A binder for this site had to cover a helical surface on which nonpolar side chains lay among charged ones, then continue onto a glycine-rich loop that offered little besides backbone. The target was a DUF4333 domain-containing protein from Micrococcaceae, possibly a single domain of it, and the starting design was a helical minibinder of 94 residues. All structures were predicted, and every effect reported here reflects a computed assessment of the interface rather than a measurement.

Target sequence: MQAPITSTILAVAIAAAGGSYVLEDGINKAHLHNLTADVENCRLELTADFGFTGGHRTQAQASAEVAACKVSSGTLLTVRVAPGGYDYSITGTSVDLPGYTATMDTAAGGGIVIAPPAA

Starting binder sequence: SEREERRHNLEINLKFLELALEQAGGFPIEVFRKLKKNSLKLHDDNDSDDTRKIIRKFQIKMAKKILKLFEKKGDKYDQQIKLLKRFIKKLRAS

This is the structural model for those sequences.
Amino acid sequence: MQAPITSTILAVAIAAAGGSYVLEDGINKAHLHNLTADVENCRLELTADFGFTGGHRTQAQASAEVAACKVSSGTLLTVRVAPGGYDYSITGTSVDLPGYTATMDTAAGGGIVIAPPAA
Amino acid sequence: SEREERRHNLEINLKFLELALEQAGGFPIEVFRKLKKNSLKLHDDNDSDDTRKIIRKFQIKMAKKILKLFEKKGDKYDQQIKLLKRFIKKLRAS
Repeated sequence: MQAPITSTILAVAIAAAGGSYVLEDGINKAHLHNLTADVENCRLELTADFGFTGGHRTQAQASAEVAACKVSSGTLLTVRVAPGGYDYSITGTSVDLPGYTATMDTAAGGGIVIAPPAA
Repeated sequence: SEREERRHNLEINLKFLELALEQAGGFPIEVFRKLKKNSLKLHDDNDSDDTRKIIRKFQIKMAKKILKLFEKKGDKYDQQIKLLKRFIKKLRAS
């Protein structure tokens, strides 16, 4: 497994005169990585317990579990439990990424979808 | 049904191991995905006490392997290490 994009971002972040835009883009990608990781780690925590309790949660239970997730400074996580209590989504925001959201929805396959700020 | 609920729980536990392995690295994820499929098929074909024990042992073995992978990476994975230890404990008790 390789992460060539992170290496490329680091190299571009050193670039000259246009570098303030390139550095900001690299900083945003680092913040997006952290936000994505916060959502993934919290999903990991919920998933670790979910298969031992009948596979479902109430909204109150899920909210309490998400509130206990360890996250990066400035990250806020919320959770929405689908009807029936089996599917859920976790949405993350960060003070470092105004207007961005990172959403993981188990009903949509569980991939993280990044939504940038509205244009 | 109780069989469908057990299958759903198994699928979630196998998903936890898949998510953990993706973070840990060091073991071929595609090999694990095949083992996951095989475990679910085994459950579907034969939901017996012996089959459930085999699948539980597989889950424990994989969880221990992933735990060792995280331990080699050090302190920044303390949360994942705690989760895997708790997961193994719950599997042994089930």

In the starting model, binder helices 1 and 4 lay against the target helix spanning E40 to F52, with helix 1 also reaching the adjoining loop and target Y86. Each candidate was made from the running best and compared with it. Substitutions always refer to binder positions.

K90W, in helix 4, lowered predicted affinity sharply. The lysine had formed a salt bridge with target D49 while resting against target F52, a pairing suited to its charged tip and nonpolar stem. Tryptophan removed the charge and added bulk, either of which may have mattered, but the variant could not be placed reliably on the target. K90 was kept.

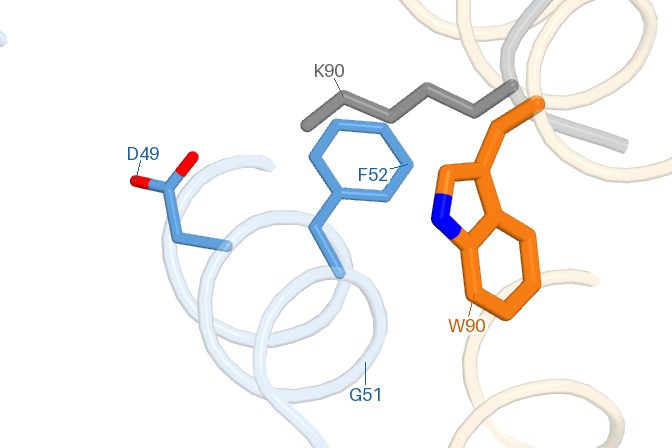
K90W beside target D49, G51 and F52, with the old side chain in gray, the new one in orange and target residues in blue. In every panel, a dashed line is a polar contact in that particular model; the text follows the consensus of the predictions, so the two can differ.

With N13Q, in helix 1, computed binding went up. Glutamine preserved the asparagine's contacts with target G51 and F52 and added a hydrogen bond to the G51 backbone, probably because the extra methylene brought its amide within reach. Binder N9 also gained contact with F52 and a hydrogen bond to the target G54 backbone, while binder K15 met target T47. This candidate became the running best.

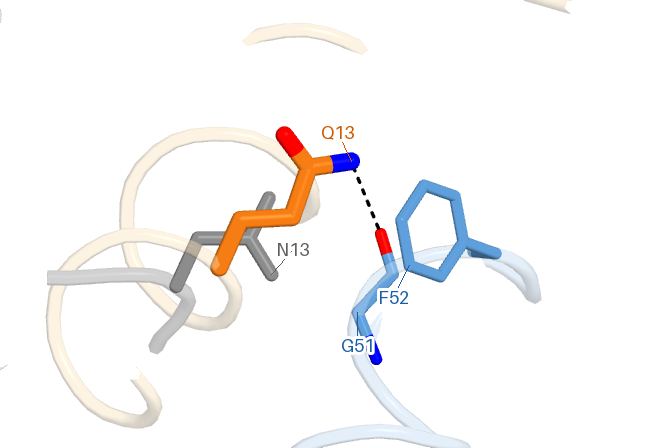
N13Q with target G51 and F52.

L19E, farther along helix 1, had a strongly negative predicted effect and was discarded. Leucine had lain against target R43 and T47, and glutamate kept both contacts while adding a salt bridge to R43 and a hydrogen bond to T47. However, binder N9 lost target F52, K15 lost T47, and Q23 lost its hydrogen bond to target N41. The new polar pairs apparently did not repay the cost of desolvating a carboxylate and disturbing these contacts.

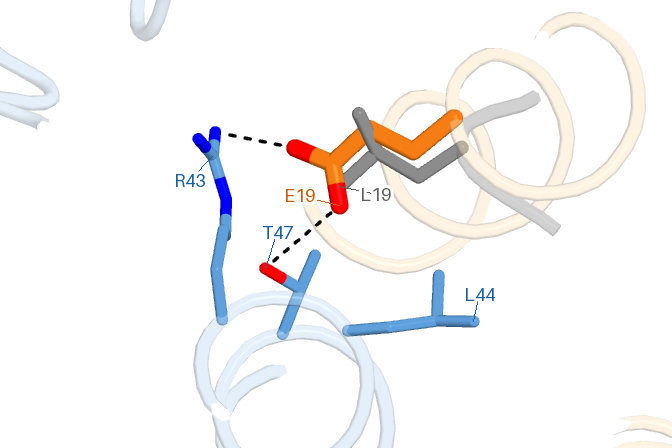
L19E with target R43, L44 and T47.

E22K/H43K was expected to help, and both substitutions were carried forward. Neither binder position, in helices 1 and 2 respectively, touched the target consistently before or after. The pair made the binder more positive, but the contacts did not explain the gain, and neither substitution was tested alone.

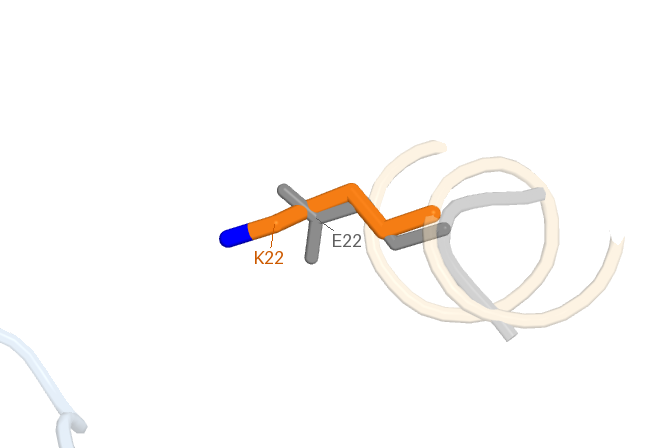
E22K, with no target residue near enough to be drawn.

Predicted affinity increased with H8R, in helix 1. Histidine had rested against target Y86, and arginine maintained that contact while forming a hydrogen bond to the target G54 backbone. A long, flexible hydrogen-bond donor plausibly suited a loop whose glycines left carbonyl groups accessible. R8 joined the running best.

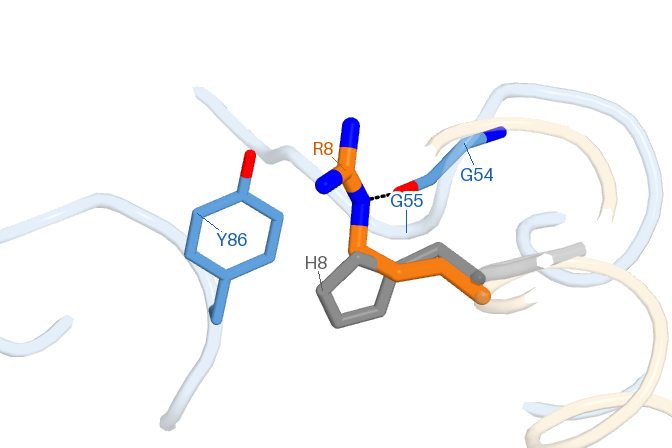
H8R with target G54, G55 and Y86.

Q79Y, in helix 4, sent computed binding down steeply. Glutamine had contacted target K70, whereas tyrosine found no lasting partner and the binder settled in a different position. In helix 1, R8 and N9 lost hydrogen bonds to the backbone of target G54 and T53, respectively, and N9 left F52. The ring may have been difficult to accommodate in the earlier arrangement, and Q79 stayed.

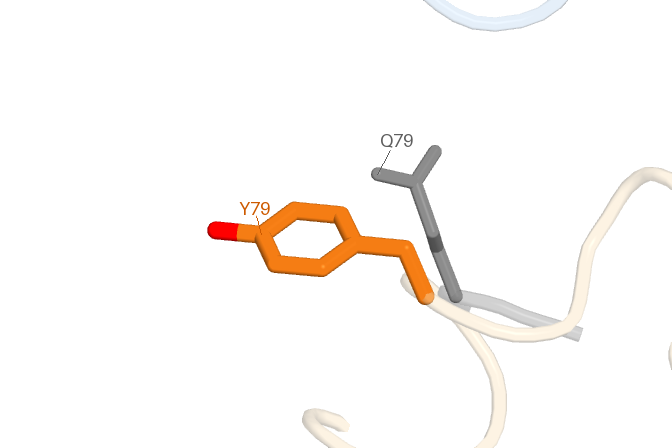
Q79Y, with the old binder laid onto the new pose and no target residue close enough to show.

Q13A was expected to hurt severely. Alanine removed the amide that had bonded to the target G51 backbone and most of the side chain that had covered G51 and F52. No dependable model of the complex emerged, so the new contacts were unknown. The running best retained Q13.

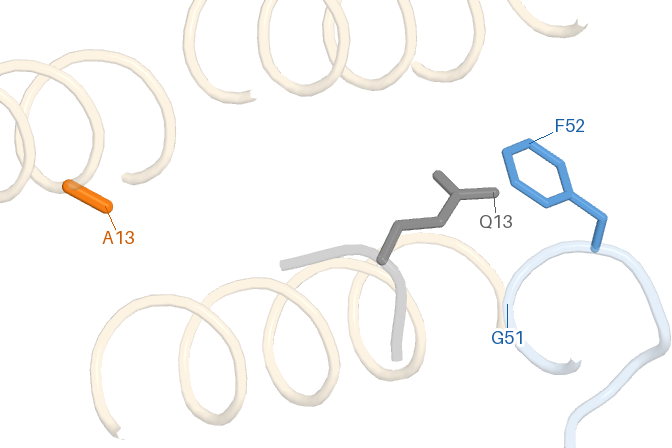
Q13A near target G51 and F52, with the variant laid onto the earlier design's pose.

The predicted effect of L35Q/N46D was positive, and the pair entered the running best. Binder position 35 lay in helix 2 and position 46 in a loop, and neither the old nor the new residues engaged the target steadily. An influence on the binder's own fold was conceivable, but the interface offered no explanation and the two contributions could not be separated.

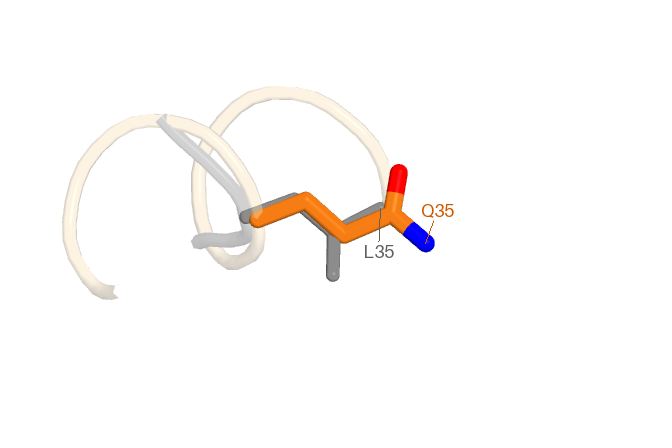
L35Q, with no target residue within drawing range.

When Q13A was made on this updated background, predicted affinity again fell sharply. Alanine held none of the glutamine's contacts with target G51 and F52, and the binder moved, separating its E5 from target G54 and its N9 from G51 and F52. Binder Q79 gained contact with target E45, and K90 bonded to the F52 backbone, evidently without compensating. Q13 was kept, and appeared to hold this end of helix 1 in register.

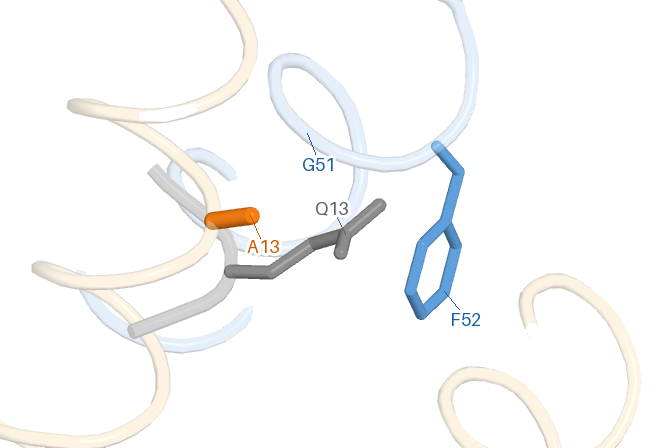
Q13A with target G51 and F52.

N9E, in helix 1, left computed binding about level and was not adopted. Like asparagine, glutamate contacted target G51 and F52 and bonded to the backbone of T53 and G54, and it also lay against G54. In helix 4, however, L83 lost target A48 and R86 lost its salt bridge to target D49, which may have offset any local gain.

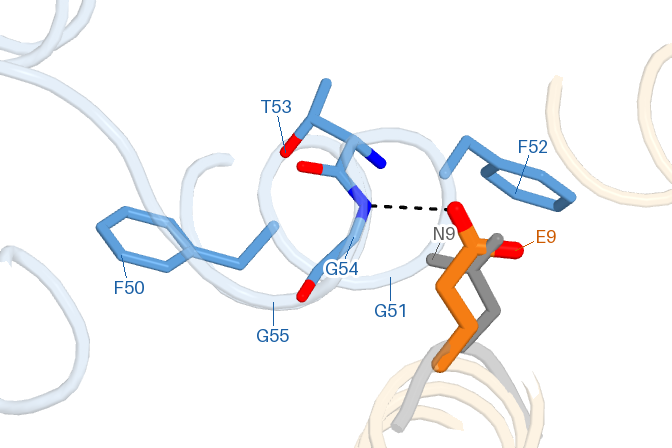
N9E with target residues F50 through G55.

The predicted effect of Q79N was neutral, and glutamine remained. The shorter amide only grazed target K70, while binder F87 picked up contact with target A48. Close contact with K70 therefore seemed dispensable, suggesting that the earlier tyrosine result reflected more than the loss of that contact.

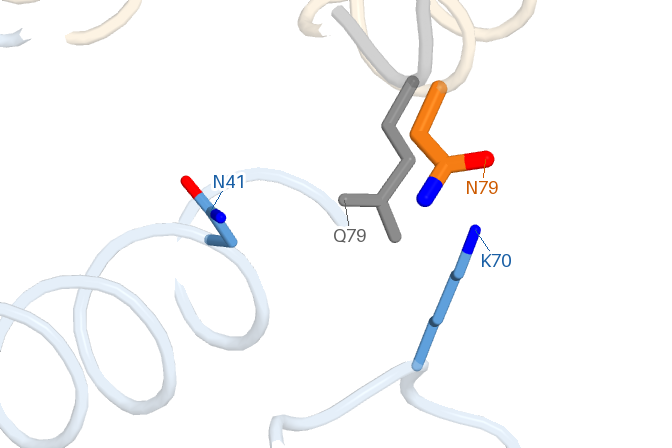
Q79N with target N41 and K70.

L83I, in helix 4, made little difference to predicted affinity and was set aside. Leucine had spanned target L44, E45 and A48, whereas the β-branched isoleucine reached only E45. Binder F87 gained contact with A48, perhaps making up for some of the lost coverage.

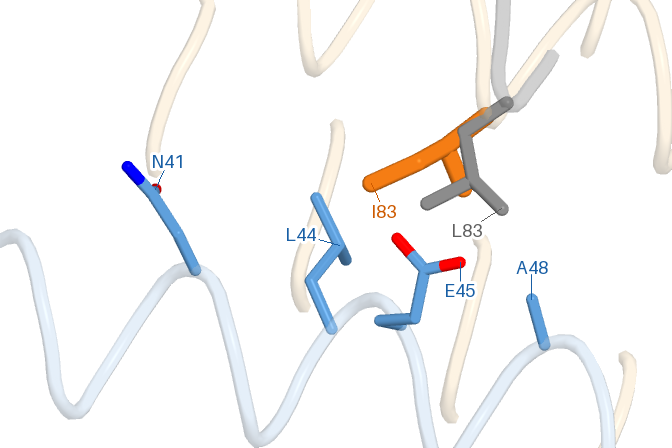
L83I with target N41, L44, E45 and A48.

I12V/A20S was expected neither to help nor to hurt, and the running best stood. Both positions lay in helix 1. Valine covered target T47, F50 and G51 as isoleucine had, and serine, like alanine, only brushed target L44. The largely nonpolar patch opposite position 12 seemed to accept the smaller aliphatic residue.

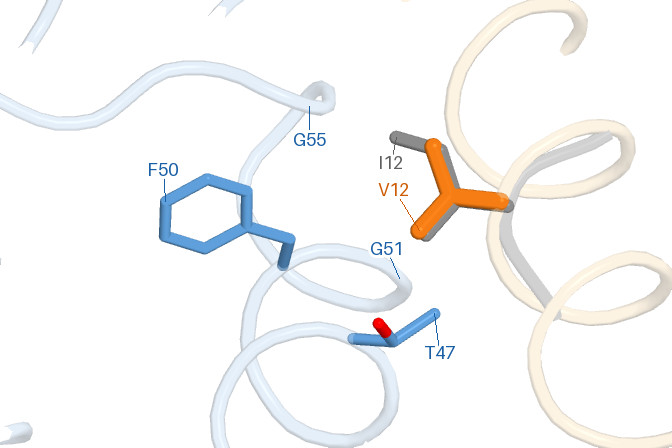
I12V with target T47, F50, G51 and G55.

For L19E/K90Y, the predicted effect was strongly negative, and both substitutions were dropped. The pair replaced the leucine lying against target R43 and T47 and the lysine engaging D49 and F52, and the resulting complex was too uncertain to interpret. L19E had already been unfavorable alone on an earlier background, so the tyrosine's share could not be determined.

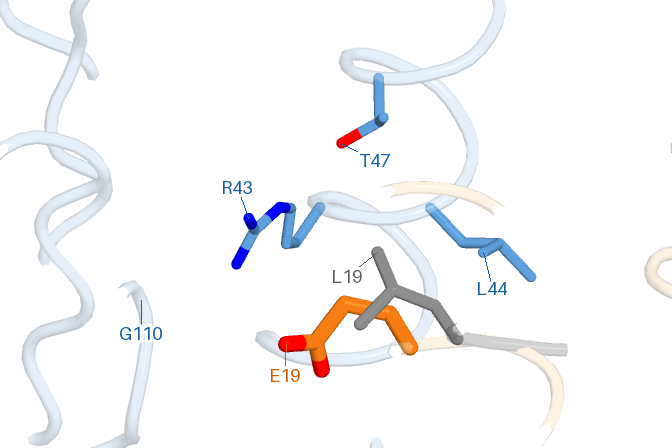
L19E with target R43, L44, T47 and G110.

Computed binding dropped far below the running best with F16Y/L83K, which was rejected. In helix 1, tyrosine kept the phenylalanine's contacts with target L44, T47 and A48. Lysine at position 83 gave up L44, stayed against E45 and A48, and formed salt bridges with target E45 and D49, while binder R86 lost its bridge to D49. Placing a hydroxyl or a charge on a nonpolar patch may have been costly, as may competition for D49, but neither substitution was isolated.

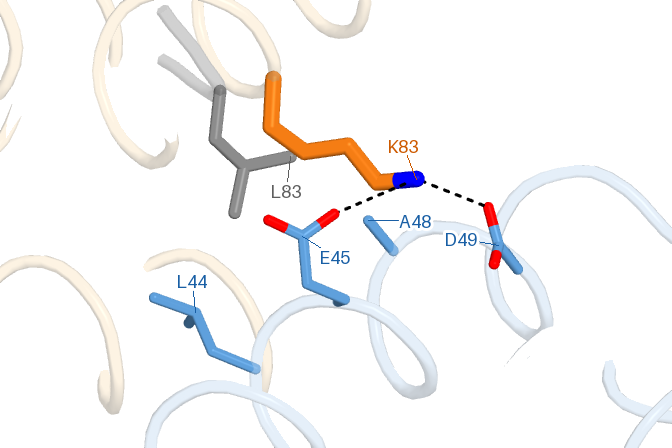
L83K with target L44, E45, A48 and D49.

Q80L/L83A, both in helix 4, decreased predicted affinity and was not retained. Position 80 traded its hydrogen bond to target N41 for nonpolar contact with N41 and L44. Alanine at position 83 lost L44 and A48 and scarcely reached E45. Binder L19 exchanged target T47 for L44, and F87 gained A48, but this repacking apparently fell short of replacing the hydrogen bond, the leucine's coverage, or both.

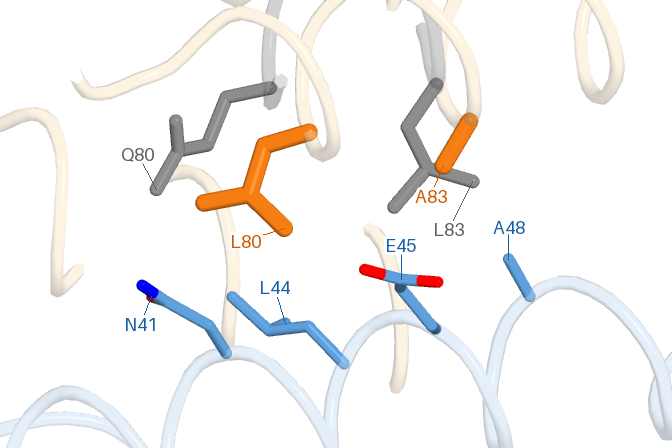
Q80L/L83A with target N41, L44, E45 and A48.

Q80Y/F87L was expected to hurt greatly, so the running best was unchanged. These helix 4 substitutions removed the amide bonded to target N41 and the aromatic ring set against target F52. Either loss, or the tyrosine's bulk, could have been responsible, since no credible placement of the binder was obtained.

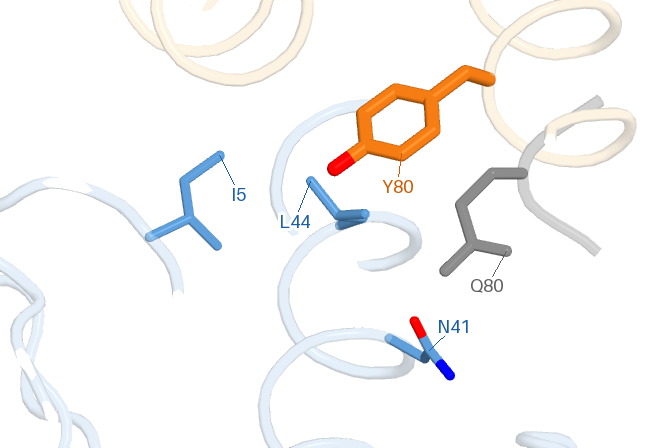
Q80Y with target I5, N41 and L44.

A20S alone had no appreciable predicted effect and was not carried forward. Both small side chains sat at the margin of target L44, where a hydroxyl seemed to matter little. This also suggested that I12V had been tolerated in the earlier pair, rather than masked by an opposing effect.

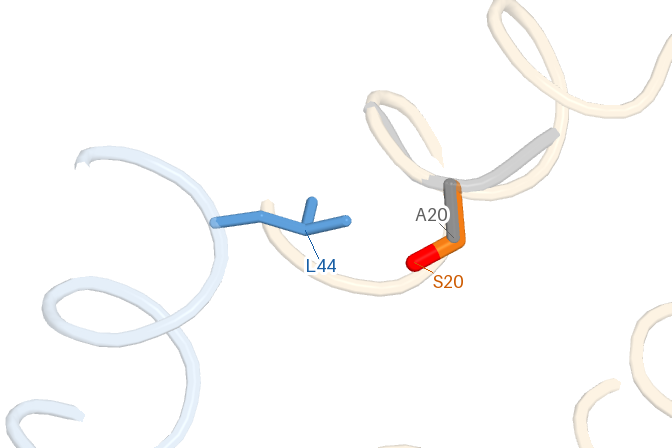
A20S with target L44.

With E5M, near the start of helix 1, computed binding held steady, and glutamate was kept. Both residues lay against target G54, so this contact apparently depended little on whether the side chain was charged or nonpolar.

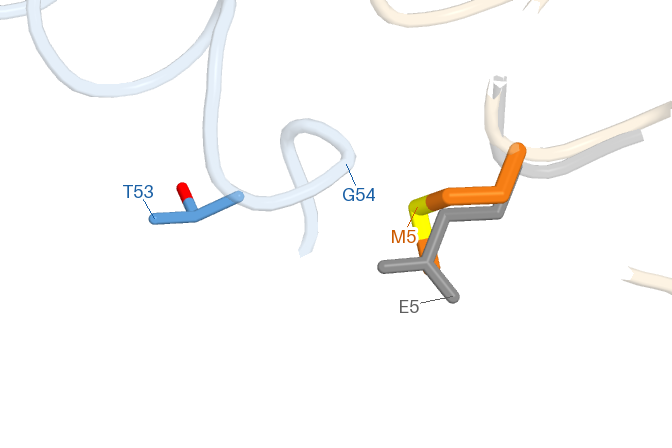
E5M with target T53 and G54.

The best design overall carried H8R/N13Q/E22K/L35Q/H43K/N46D. Its predicted affinity was far higher than that of the starting design, and its interface was modelled with confidence.

Final binder sequence: SEREERRRNLEIQLKFLELALKQAGGFPIEVFRKQKKNSLKLKDDDDSDDTRKIIRKFQIKMAKKILKLFEKKGDKYDQQIKLLKRFIKKLRAS

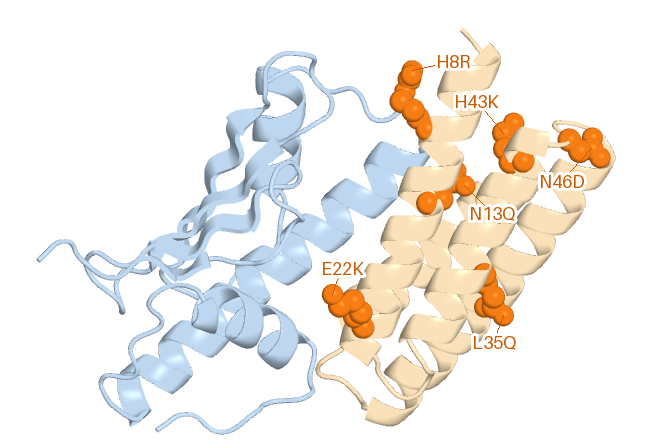
The whole final complex, with the target in pale blue, the binder in pale orange and side chains that differ from the start as orange spheres.

At the glycine-rich end of the site, the predictions favored polar side chains long enough to reach the target backbone: binder Q13 at G51 and R8 at G54, supported by asparagine or glutamate at position 9. Along the target helix they favored nonpolar coverage of L44, T47, A48 and F50, supplied by isoleucine or valine at binder position 12, F16, L19, and leucine or isoleucine at position 83. Binder F87 and L91 covered target F52. Around this core, binder Q23 and Q80 bonded to target N41, and binder R86 and K90 paired with the acidic patch at E45 and D49. The evidence for F16, Q80 and F87 came only from paired substitutions, and Q23, R86 and L91 were never varied.

Binder positions 5 and 20 tolerated the substitutions tried, and the gains from changes away from the interface remained unexplained. The predictions argued against alanine at position 13, tyrosine in place of a small or flexible amide at position 79, and tryptophan in place of K90. They also disfavored trading nonpolar contact for a new salt bridge, clearly at position 19 and possibly at position 83, even where the target offered a complementary charge.